# Mutating a minibinder against RstA

The target is RstA, a DNA-binding transcriptional regulator from Roseobacteraceae. The sequence used here may represent a single domain of the protein.

Target sequence: MLIVESDAALGRVWQRHLERHGIWVRLEHDQQGALDALGAMRCDLIILDIILTRSSAFAIADAAERRFPGVPILFVSKTSFFSDGSVFGLCANARAFVSADTPPDDLTAMVEHYARSG

Starting minibinder, 70 residues: SRLRELNILQENYVIIEQYVERKLAAVPPGSPKAKEYKRFLKRFRKEMKRTAKAKEAYMAEHGLTEADAN

Predicted structure:
């Protein structure tokens, strides 16, 4: 699976928790890194922060849909604006929207759920 | 810092607005999707203004300037 998160410390926290559960994880920090990963590997699940430093999360989601049609995306955000479900109108492969403050064990449980569903 | 976080949010909100504007331009005028993107942009621009006001209030409360944002 792929994680795209500009906050390197937060991204590594998530990566380590998922890897402890036997999940192989590639971590990227910006749009170019995410696009490179999508071209270099098969991707079956993405954790994607909506707020990325000088990068477009939705452009990444579009590229992911083109490369892997139907790939589930778990959107993460520090802002509450998207909590009304508007991300589901912008991105057809959005499966969930969660707070960036979500405990890593809860995030891991969501990943395991959507990986089985996908 | 809180000011740096607000600046990142503000910058990213501009990118999101531009993305949705491009999506709107790429669909037939008056289509259901065009109406959806227009509704989103109307709501989102209000959020962008709210974020700008929150940044101003934070800077005023803490005696900060744009130079402190770096």
């Amino acid at each position: 699976m792929l994680i795209v998160e500009s906050d390197a410390a937060l991204g590594r926290v998530w990566q380590r928790h998922l890897e402890r559960h036997g999940i192989w994880v590639r971590l990227e920090h910006d749009q170019q890194g995410a696009l490179d990963a999508l071209g270099a590997m098969r991707c079956d699940l993405i954790i994607l922060d909506i707020i990325l430093t000088r990068s477009s999360a939705f452009a990444i989601a579009d590229a992911a849909e083109r490369r892997f049609p139907g790939v589930p995306i778990l959107f993460v955000s520090k802002t509450s604006f998207f909590s009304d479900g508007s991300v589901f109108g912008l991105c057809a492969n959005a499966r969930a929207f969660v707070s960036a403050d979500t405990p890593p064990d809860d995030l891991t449980a969501m990943v395991e759920h959507y990986a089985r569903s996908g | 810092s809180r000011l740096r976080e607000l600046n990142i949010l503000q910058e990213n909100y501009v990118i999101i607005e531009q993305y949705v504007e491009r999506k709107l331009a790429a669909v037939p005028p008056g289509s259901p999707k065009a109406k959806e993107y227009k509704r989103f942009l109307k709501r989102f621009r209000k959020e962008m203004k709210r974020t700008a006001k929150a940044k101003e209030a934070y800077m005023a409360e803490h005696g900060l300037t744009e130079a402190d944002a770096n």

The target site includes a loop from Ile50 to Ser56, the helical residues Phe58 and Asp62, and a stretch from Thr79 to Leu90. That stretch mixes hydrophobic Phe81, Phe82 and Leu90 with acidic Asp84 and polar Ser86. Two binder helices face this surface. In what follows, residues numbered below 50 are the binder's, and the rest are the target's.

All structures and outcomes are computed rather than measured, with each variant judged by how a structure prediction model scores its interface. Each is compared with the parent sequence, meaning the best design so far.

## L9M + Y19L

On the binder's first helix, Leu9 rests against target Ile51 and Thr79, while Tyr19 lies against Phe58 and hydrogen-bonds to Asp62. The variant underperforms badly in silico. It cannot be placed reliably on the target, so its contacts cannot be read. Leucine lacks the hydroxyl that reaches Asp62, a plausible cost, though Met9 may also contribute.

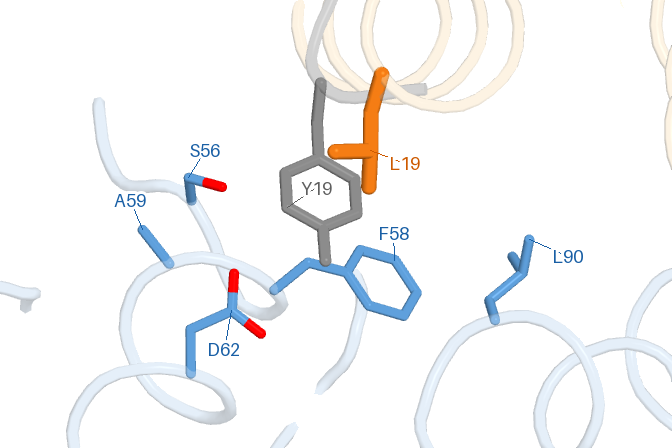
Y19L near target Phe58, Asp62 and Leu90, with the old side chain gray, the new one orange and target residues blue. The close-ups each come from a single predicted structure, whose polar contacts are dashed; the text counts only contacts that most of the models share.

## I15K + F44L

Ile15, on the first helix, lies along target Arg54, Ser55 and Ser56. Phe44, on the second, touches Phe81 and Phe82. This pair outperforms the starting design in silico and becomes the parent sequence.

Lys15 keeps both serine contacts, and Leu44 keeps Phe81. Binder Arg43 gains hydrogen bonds to the Phe81 backbone and Ser86, although Asn12 loses its bond to Ser55 and Tyr13 leaves Ile51. Lysine may suit the polar loop, and leucine may let Arg43 settle, but neither mutation can be credited alone.

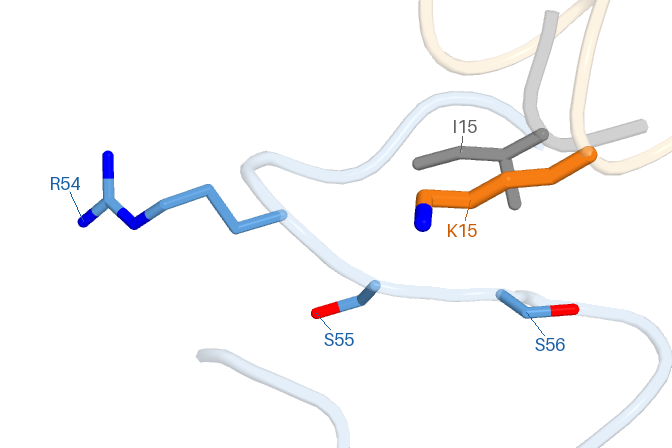
I15K beside target Arg54, Ser55 and Ser56.

## V20I + K23T

Both first-helix positions face target Leu90, which Val20 contacts and Lys23 only grazes. The variant is inferior by the score. Ile20 still meets Leu90, Thr23 has no lasting contact, and binder Glu36 picks up Gly89. These small shifts do not clearly explain the decline.

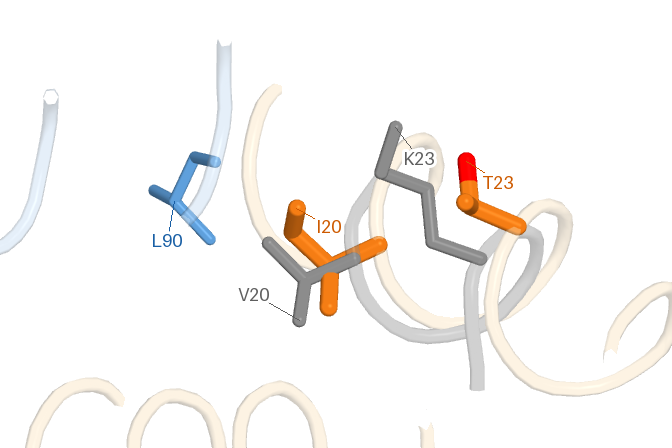
V20I and K23T with target Leu90.

## E36T + R43M

On the second helix, Glu36 only brushes target Gly89. Arg43 lies against Phe81, hydrogen-bonds to its backbone and to Ser86, and forms a salt bridge with Asp84. Replacing the two is predicted to be damaging.

Thr36 remains peripheral, Met43 keeps only the packing against Phe81, and binder Lys33 loses its hydrogen bond to the Gly89 backbone. Methionine offers length without charge or hydrogen-bond donors, so the missing polar contacts are the likely cost.

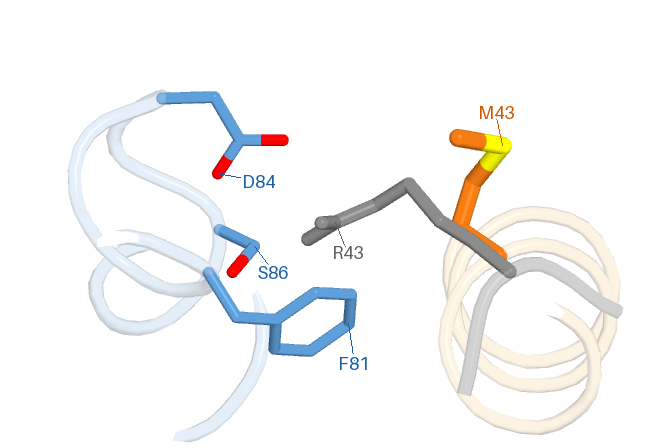
R43M among target Phe81, Asp84 and Ser86.

## K15H + R43H

Lys15 runs beside target Ser55 and Ser56, while Arg43 links Phe81, Asp84 and Ser86. With histidine at both positions, the design underperforms in silico. His15 hydrogen-bonds to the Ser55 backbone, but His43 merely touches Phe81. Shorter and mostly neutral, histidine probably cannot reproduce arginine's network.

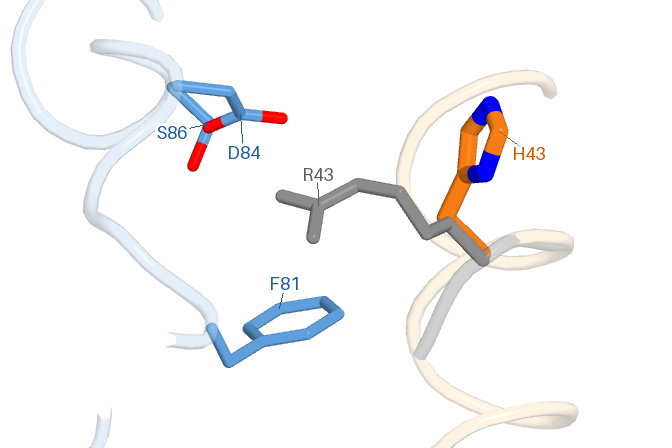
R43H with target Phe81, Asp84 and Ser86.

## N12S + F40E

Asn12, on the first helix, touches target Ile51 and hydrogen-bonds to the Leu52 backbone. Phe40, on the second, sits among Phe81, Phe82, Ser86 and Leu90. By the score, this variant is far inferior.

Ser12 preserves both of asparagine's contacts, whereas Glu40 hardly reaches even Ser86. Putting a carboxylate against a largely hydrophobic patch is the more obvious suspect.

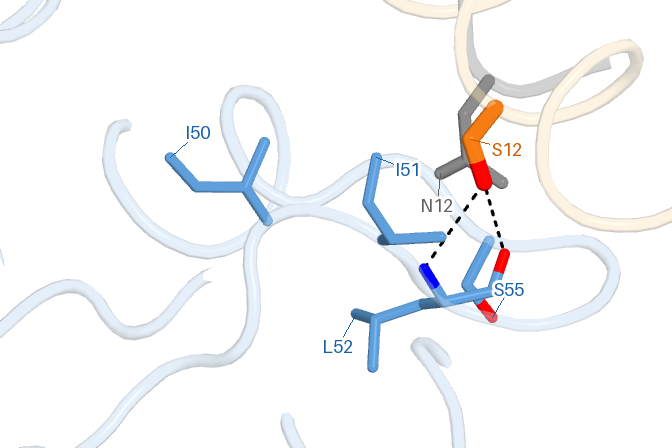
N12S beside target Ile50, Ile51, Leu52 and Ser55.

## N12S + E47D

Asn12, the partner of target Ile51 and Leu52, again becomes serine, and Glu47, which leans on Phe81 from the second helix, is shortened. The combination is predicted to be severely damaging.

Both new residues keep their partners, so the contacts offer no explanation. Because serine appears in this variant and the previous one, it may carry a cost of its own despite retaining the hydrogen bond.

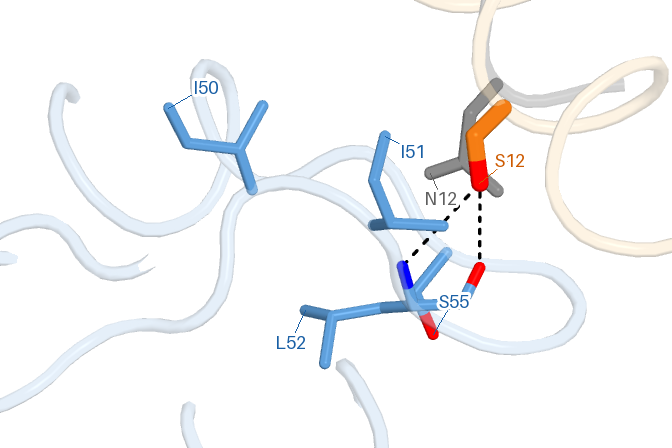
N12S at the target loop containing Ile51 and Leu52.

## K23E + L44I

Lys23 sits at the edge of target Leu90, and Leu44 rests on Phe81. The variant strongly underperforms the parent sequence in silico. Glu23 brings a negative charge close to Asp62, suggesting repulsion. Ile44 still touches Phe81, but Arg43 loses its bond to Ser86, perhaps because isoleucine branches nearer the backbone and shifts the local fit.

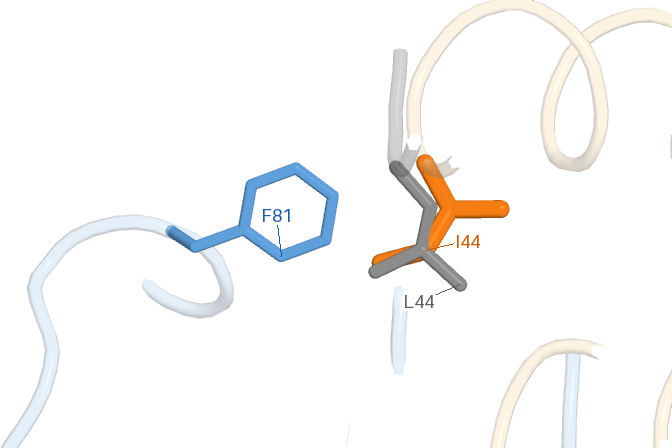
L44I against target Phe81.

## Y37I + E47M

Along the second helix, Tyr37 contacts target Leu90 and Glu47 contacts Phe81. These mutations are predicted to do substantial damage. Met47 stays on Phe81, but Ile37 has no stable partner, probably for lack of reach. Hydrogen bonds from binder Tyr13 to Thr79 and from Arg43 to Ser86 also disappear.

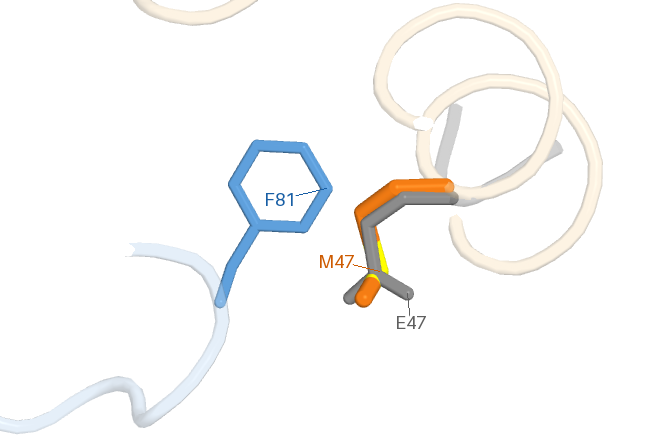
E47M next to target Phe81.

## I8M + N12I

Ile8, early in the first helix, skims target Ile51, Leu52 and Thr53, while Asn12 touches Ile51 and bonds to the Leu52 backbone. The result is markedly inferior by the score.

Met8 settles against Thr53 and Ile12 keeps Ile51, but the hydrogen bond is gone and binder Leu9 loses Ile51. Extra hydrophobic surface seems a poor substitute for a polar partner to the loop backbone.

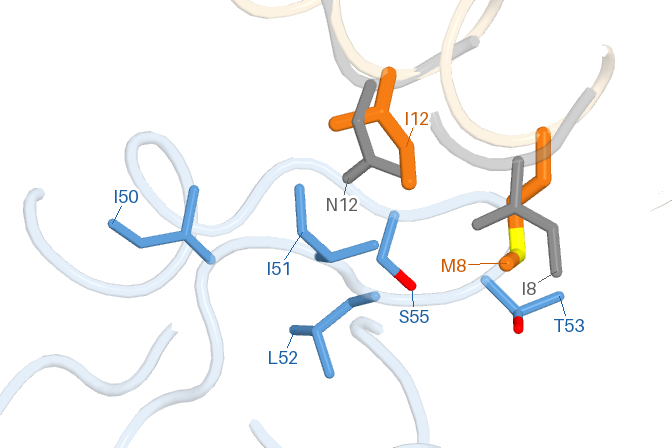
N12I and I8M along target Ile51, Leu52 and Thr53.

## Y19L + L44F

Tyr19 engages target Phe58 and Asp62. Leu44, which touches Phe81, reverts to phenylalanine. This variant underperforms in silico.

Leu19 retains Phe58 without the Asp62 bond, and Phe44 contacts only Phe81. Binder Lys15 trades packing on Ser55 for a backbone hydrogen bond, Tyr37 leaves Leu90, and Arg43 loses its bond to the Phe81 backbone. That last change fits the idea that Leu44 helps position Arg43, though either mutation could explain the outcome.

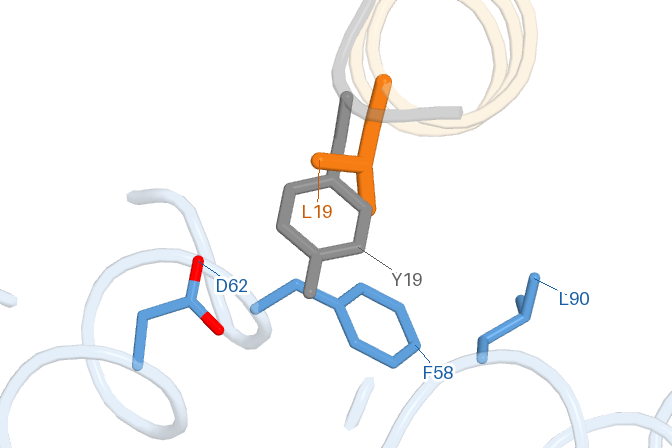
Y19L facing target Phe58, Asp62 and Leu90.

## R43S + L44W

Both residues lie on target Phe81, with Arg43 also reaching Asp84 and Ser86. Changing them together is predicted to be highly damaging. Trp44 spans Phe81 and Phe82, but Ser43 only touches Phe81. The wider aromatic contact apparently cannot repay the lost salt bridge and hydrogen bonds.

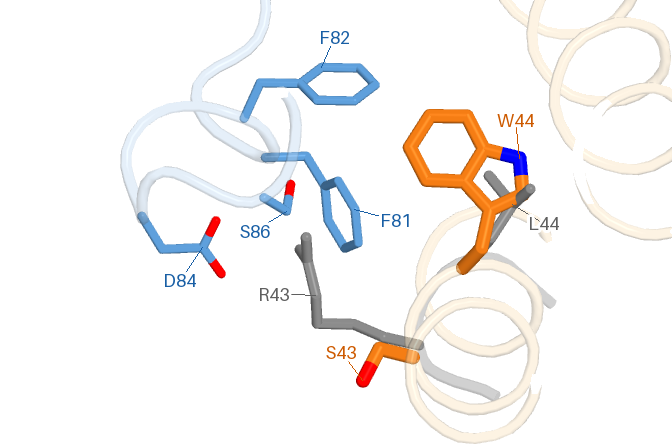
R43S and L44W with target Phe81, Phe82, Asp84 and Ser86.

## L9I + F40L

Leu9 contacts target Ile51 and Thr79, and Phe40 meets Phe81, Phe82, Ser86 and Leu90. The variant is superior by the score, so both mutations join I15K + F44L in the parent sequence.

Ile9 keeps Thr79, and Leu40 keeps Phe81 and Leu90. Binder Tyr19 now reaches Leu90, while Tyr13 gives up its bond to Thr79. A smaller hydrophobic residue at position 40 may let the helices seat more comfortably, but the contacts do not settle which mutation helps.

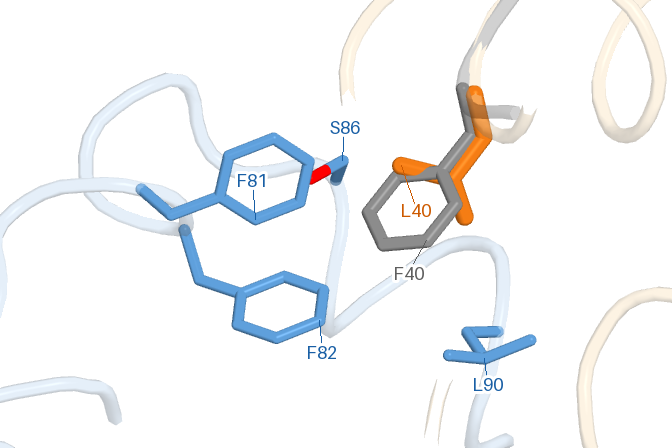
F40L among target Phe81, Phe82, Ser86 and Leu90.

## Y19M + L40W

Tyr19 now touches target Phe58 and Leu90 while bonding to Asp62, and Leu40 bridges Phe81 and Leu90. In silico, the pair underperforms by a wide margin.

Trp40 adds contact with Phe82 and a hydrogen bond to Ser86, but Met19 retains only Phe58. Binder Tyr13 gains contacts, Lys15 swaps its serine packing for a backbone bond, and Lys33 releases Gly89. Losing the tyrosine may outweigh the gains, or the bulky indole may displace the binder.

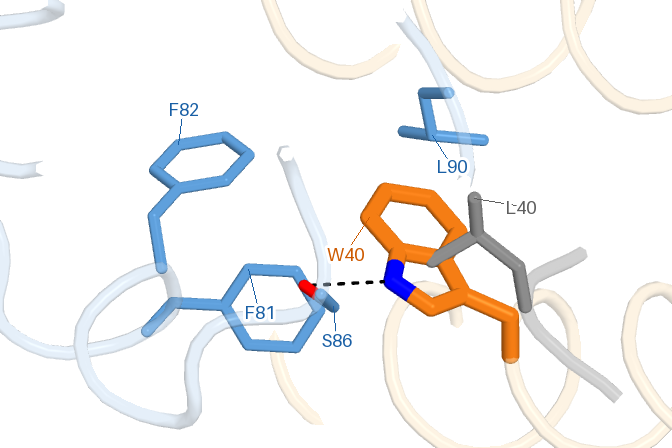
L40W with target Phe81, Phe82, Ser86 and Leu90.

## R43Y + L44M

In this parent sequence, Arg43 pairs with target Asp84 and bonds to the backbone of Phe81, a residue Leu44 also touches. The variant is greatly inferior by the score. Both replacements contact Phe81, and Tyr43 even keeps the backbone bond, but the salt bridge vanishes and binder Ile9 leaves Thr79. This suggests that charge at position 43 matters.

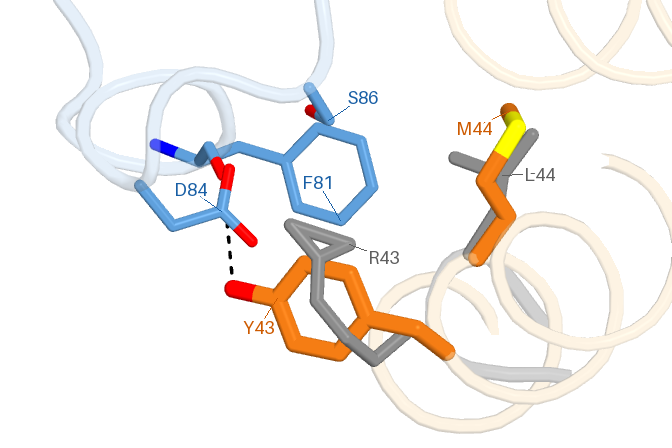
R43Y and L44M near target Phe81, Asp84 and Ser86.

## N12Q + R43K

Two conservative mutations alter Asn12, at target Ile51 and Leu52, and Arg43, at Phe81 and Asp84. Together they are predicted to be damaging.

Gln12 adds packing against Leu52 and a bond to the Ser55 backbone. Lys43 preserves the salt bridge but loses the bond to the Phe81 backbone. Charge alone may be insufficient at position 43, or glutamine's extra length may be awkward despite its added contacts.

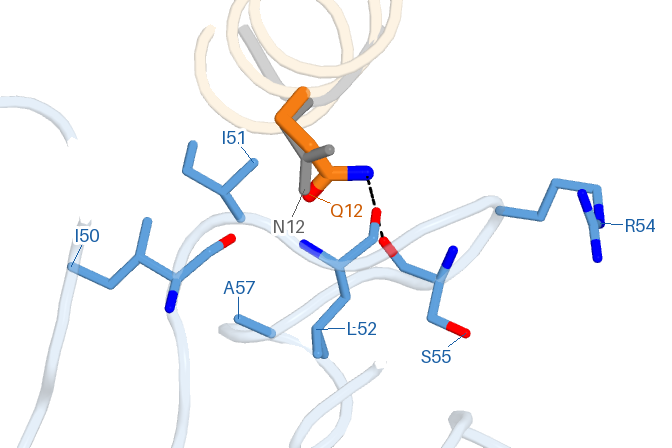
N12Q beside target Ile51, Leu52 and Ser55.

## I8T + N12H

Ile8 lightly touches the target loop from Ile51 to Thr53, where Asn12 bonds to Leu52. This variant underperforms heavily in silico. Thr8 only grazes Ile51, and binder Tyr13 gains Phe81. His12 touches Ile50 and Ile51 and bonds to the Ile50 backbone in place of Leu52, so its ring may impose a less favorable fit on the loop.

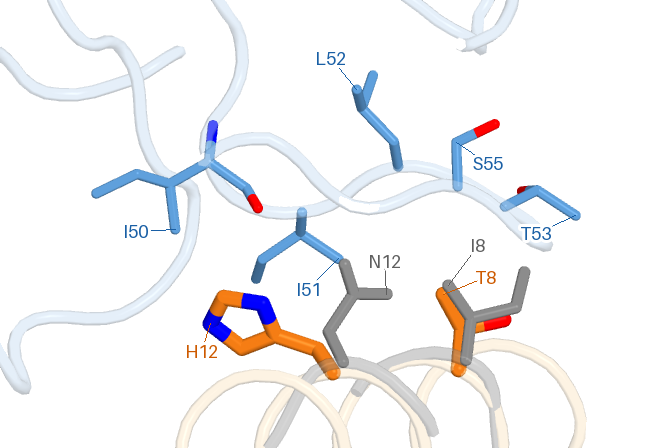
N12H and I8T along target Ile50, Ile51, Leu52 and Thr53.

## R4K + L44Q

Arg4, near the start of the first helix, has no consistent target contact, while Leu44 lies on Phe81. The variant is inferior by the score. Lys4 stays out of the interface, Gln44 still meets Phe81, and binder Lys15 gains a bond to the Ser55 backbone. A polar amide against the aromatic ring is the likelier liability.

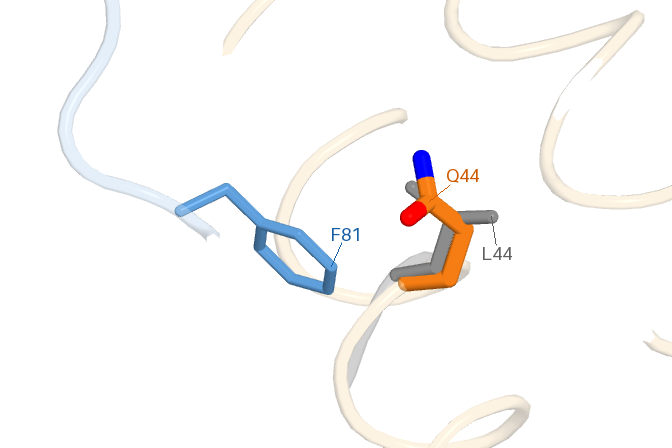
L44Q against target Phe81.

## I9L + L44Y

Ile9, which touches target Thr79, reverts to leucine, and Leu44 on Phe81 becomes tyrosine. The change is predicted to be very damaging.

Leu9 contacts Ile51 instead of Thr79. Tyr44 reaches Phe81 and Phe82 and bonds to Ser86, and binder Tyr13 gains Phe82, but Leu40 loses Phe81. The larger ring may crowd Leu40, although the reversion could also be responsible.

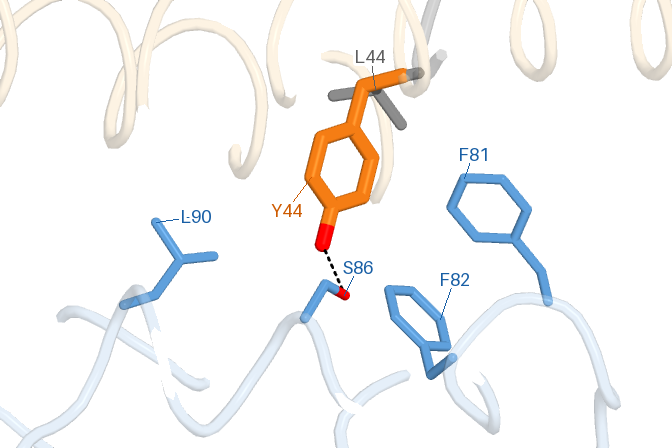
L44Y among target Phe81, Phe82, Ser86 and Leu90.

## L9I + I15K + F40L + F44L

The best design overall carries these four mutations and far outperforms the starting minibinder in silico. Its interface is predicted with confidence.

Final sequence: SRLRELNIIQENYVKIEQYVERKLAAVPPGSPKAKEYKRLLKRLRKEMKRTAKAKEAYMAEHGLTEADAN

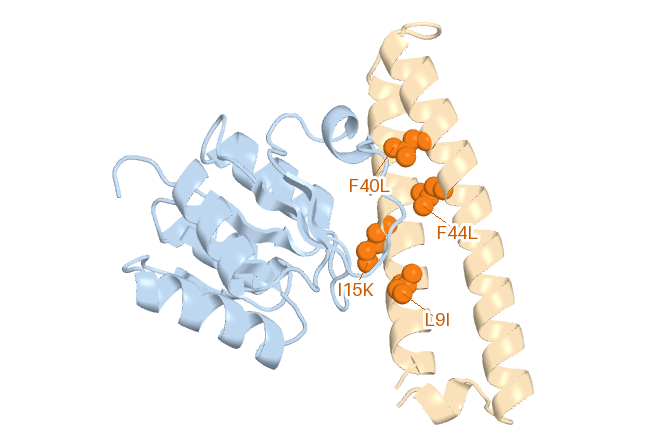
The final complex, with the target pale blue, the binder pale orange and the side chains that differ from the start as orange spheres.

## What RstA wants from a binder

The predictions favor three polar anchors: Asn12 at the backbone of target Leu52, Tyr19 combining packing on Phe58 and Leu90 with a bond to Asp62, and Arg43 joining the Phe81 backbone to Asp84. Every variant that replaces one of them underperforms in silico, though paired mutations leave individual contributions uncertain.

Around target Phe81, Phe82 and Leu90, they favor moderately sized hydrophobic side chains, with leucine at binder positions 40 and 44 supported by Ile16, Val20 and the longer reach of Tyr37. Ile9 at Thr79, Lys15 along the loop serines, Lys33 at Gly89 and Glu47 at Phe81 complete the modelled interface.

The predictions argue against acidic residues near target Asp62 or the hydrophobic patch, large aromatics at binder positions 40 and 44, and a polar side chain at 44. They favor keeping the anchors in place over simply adding contacts.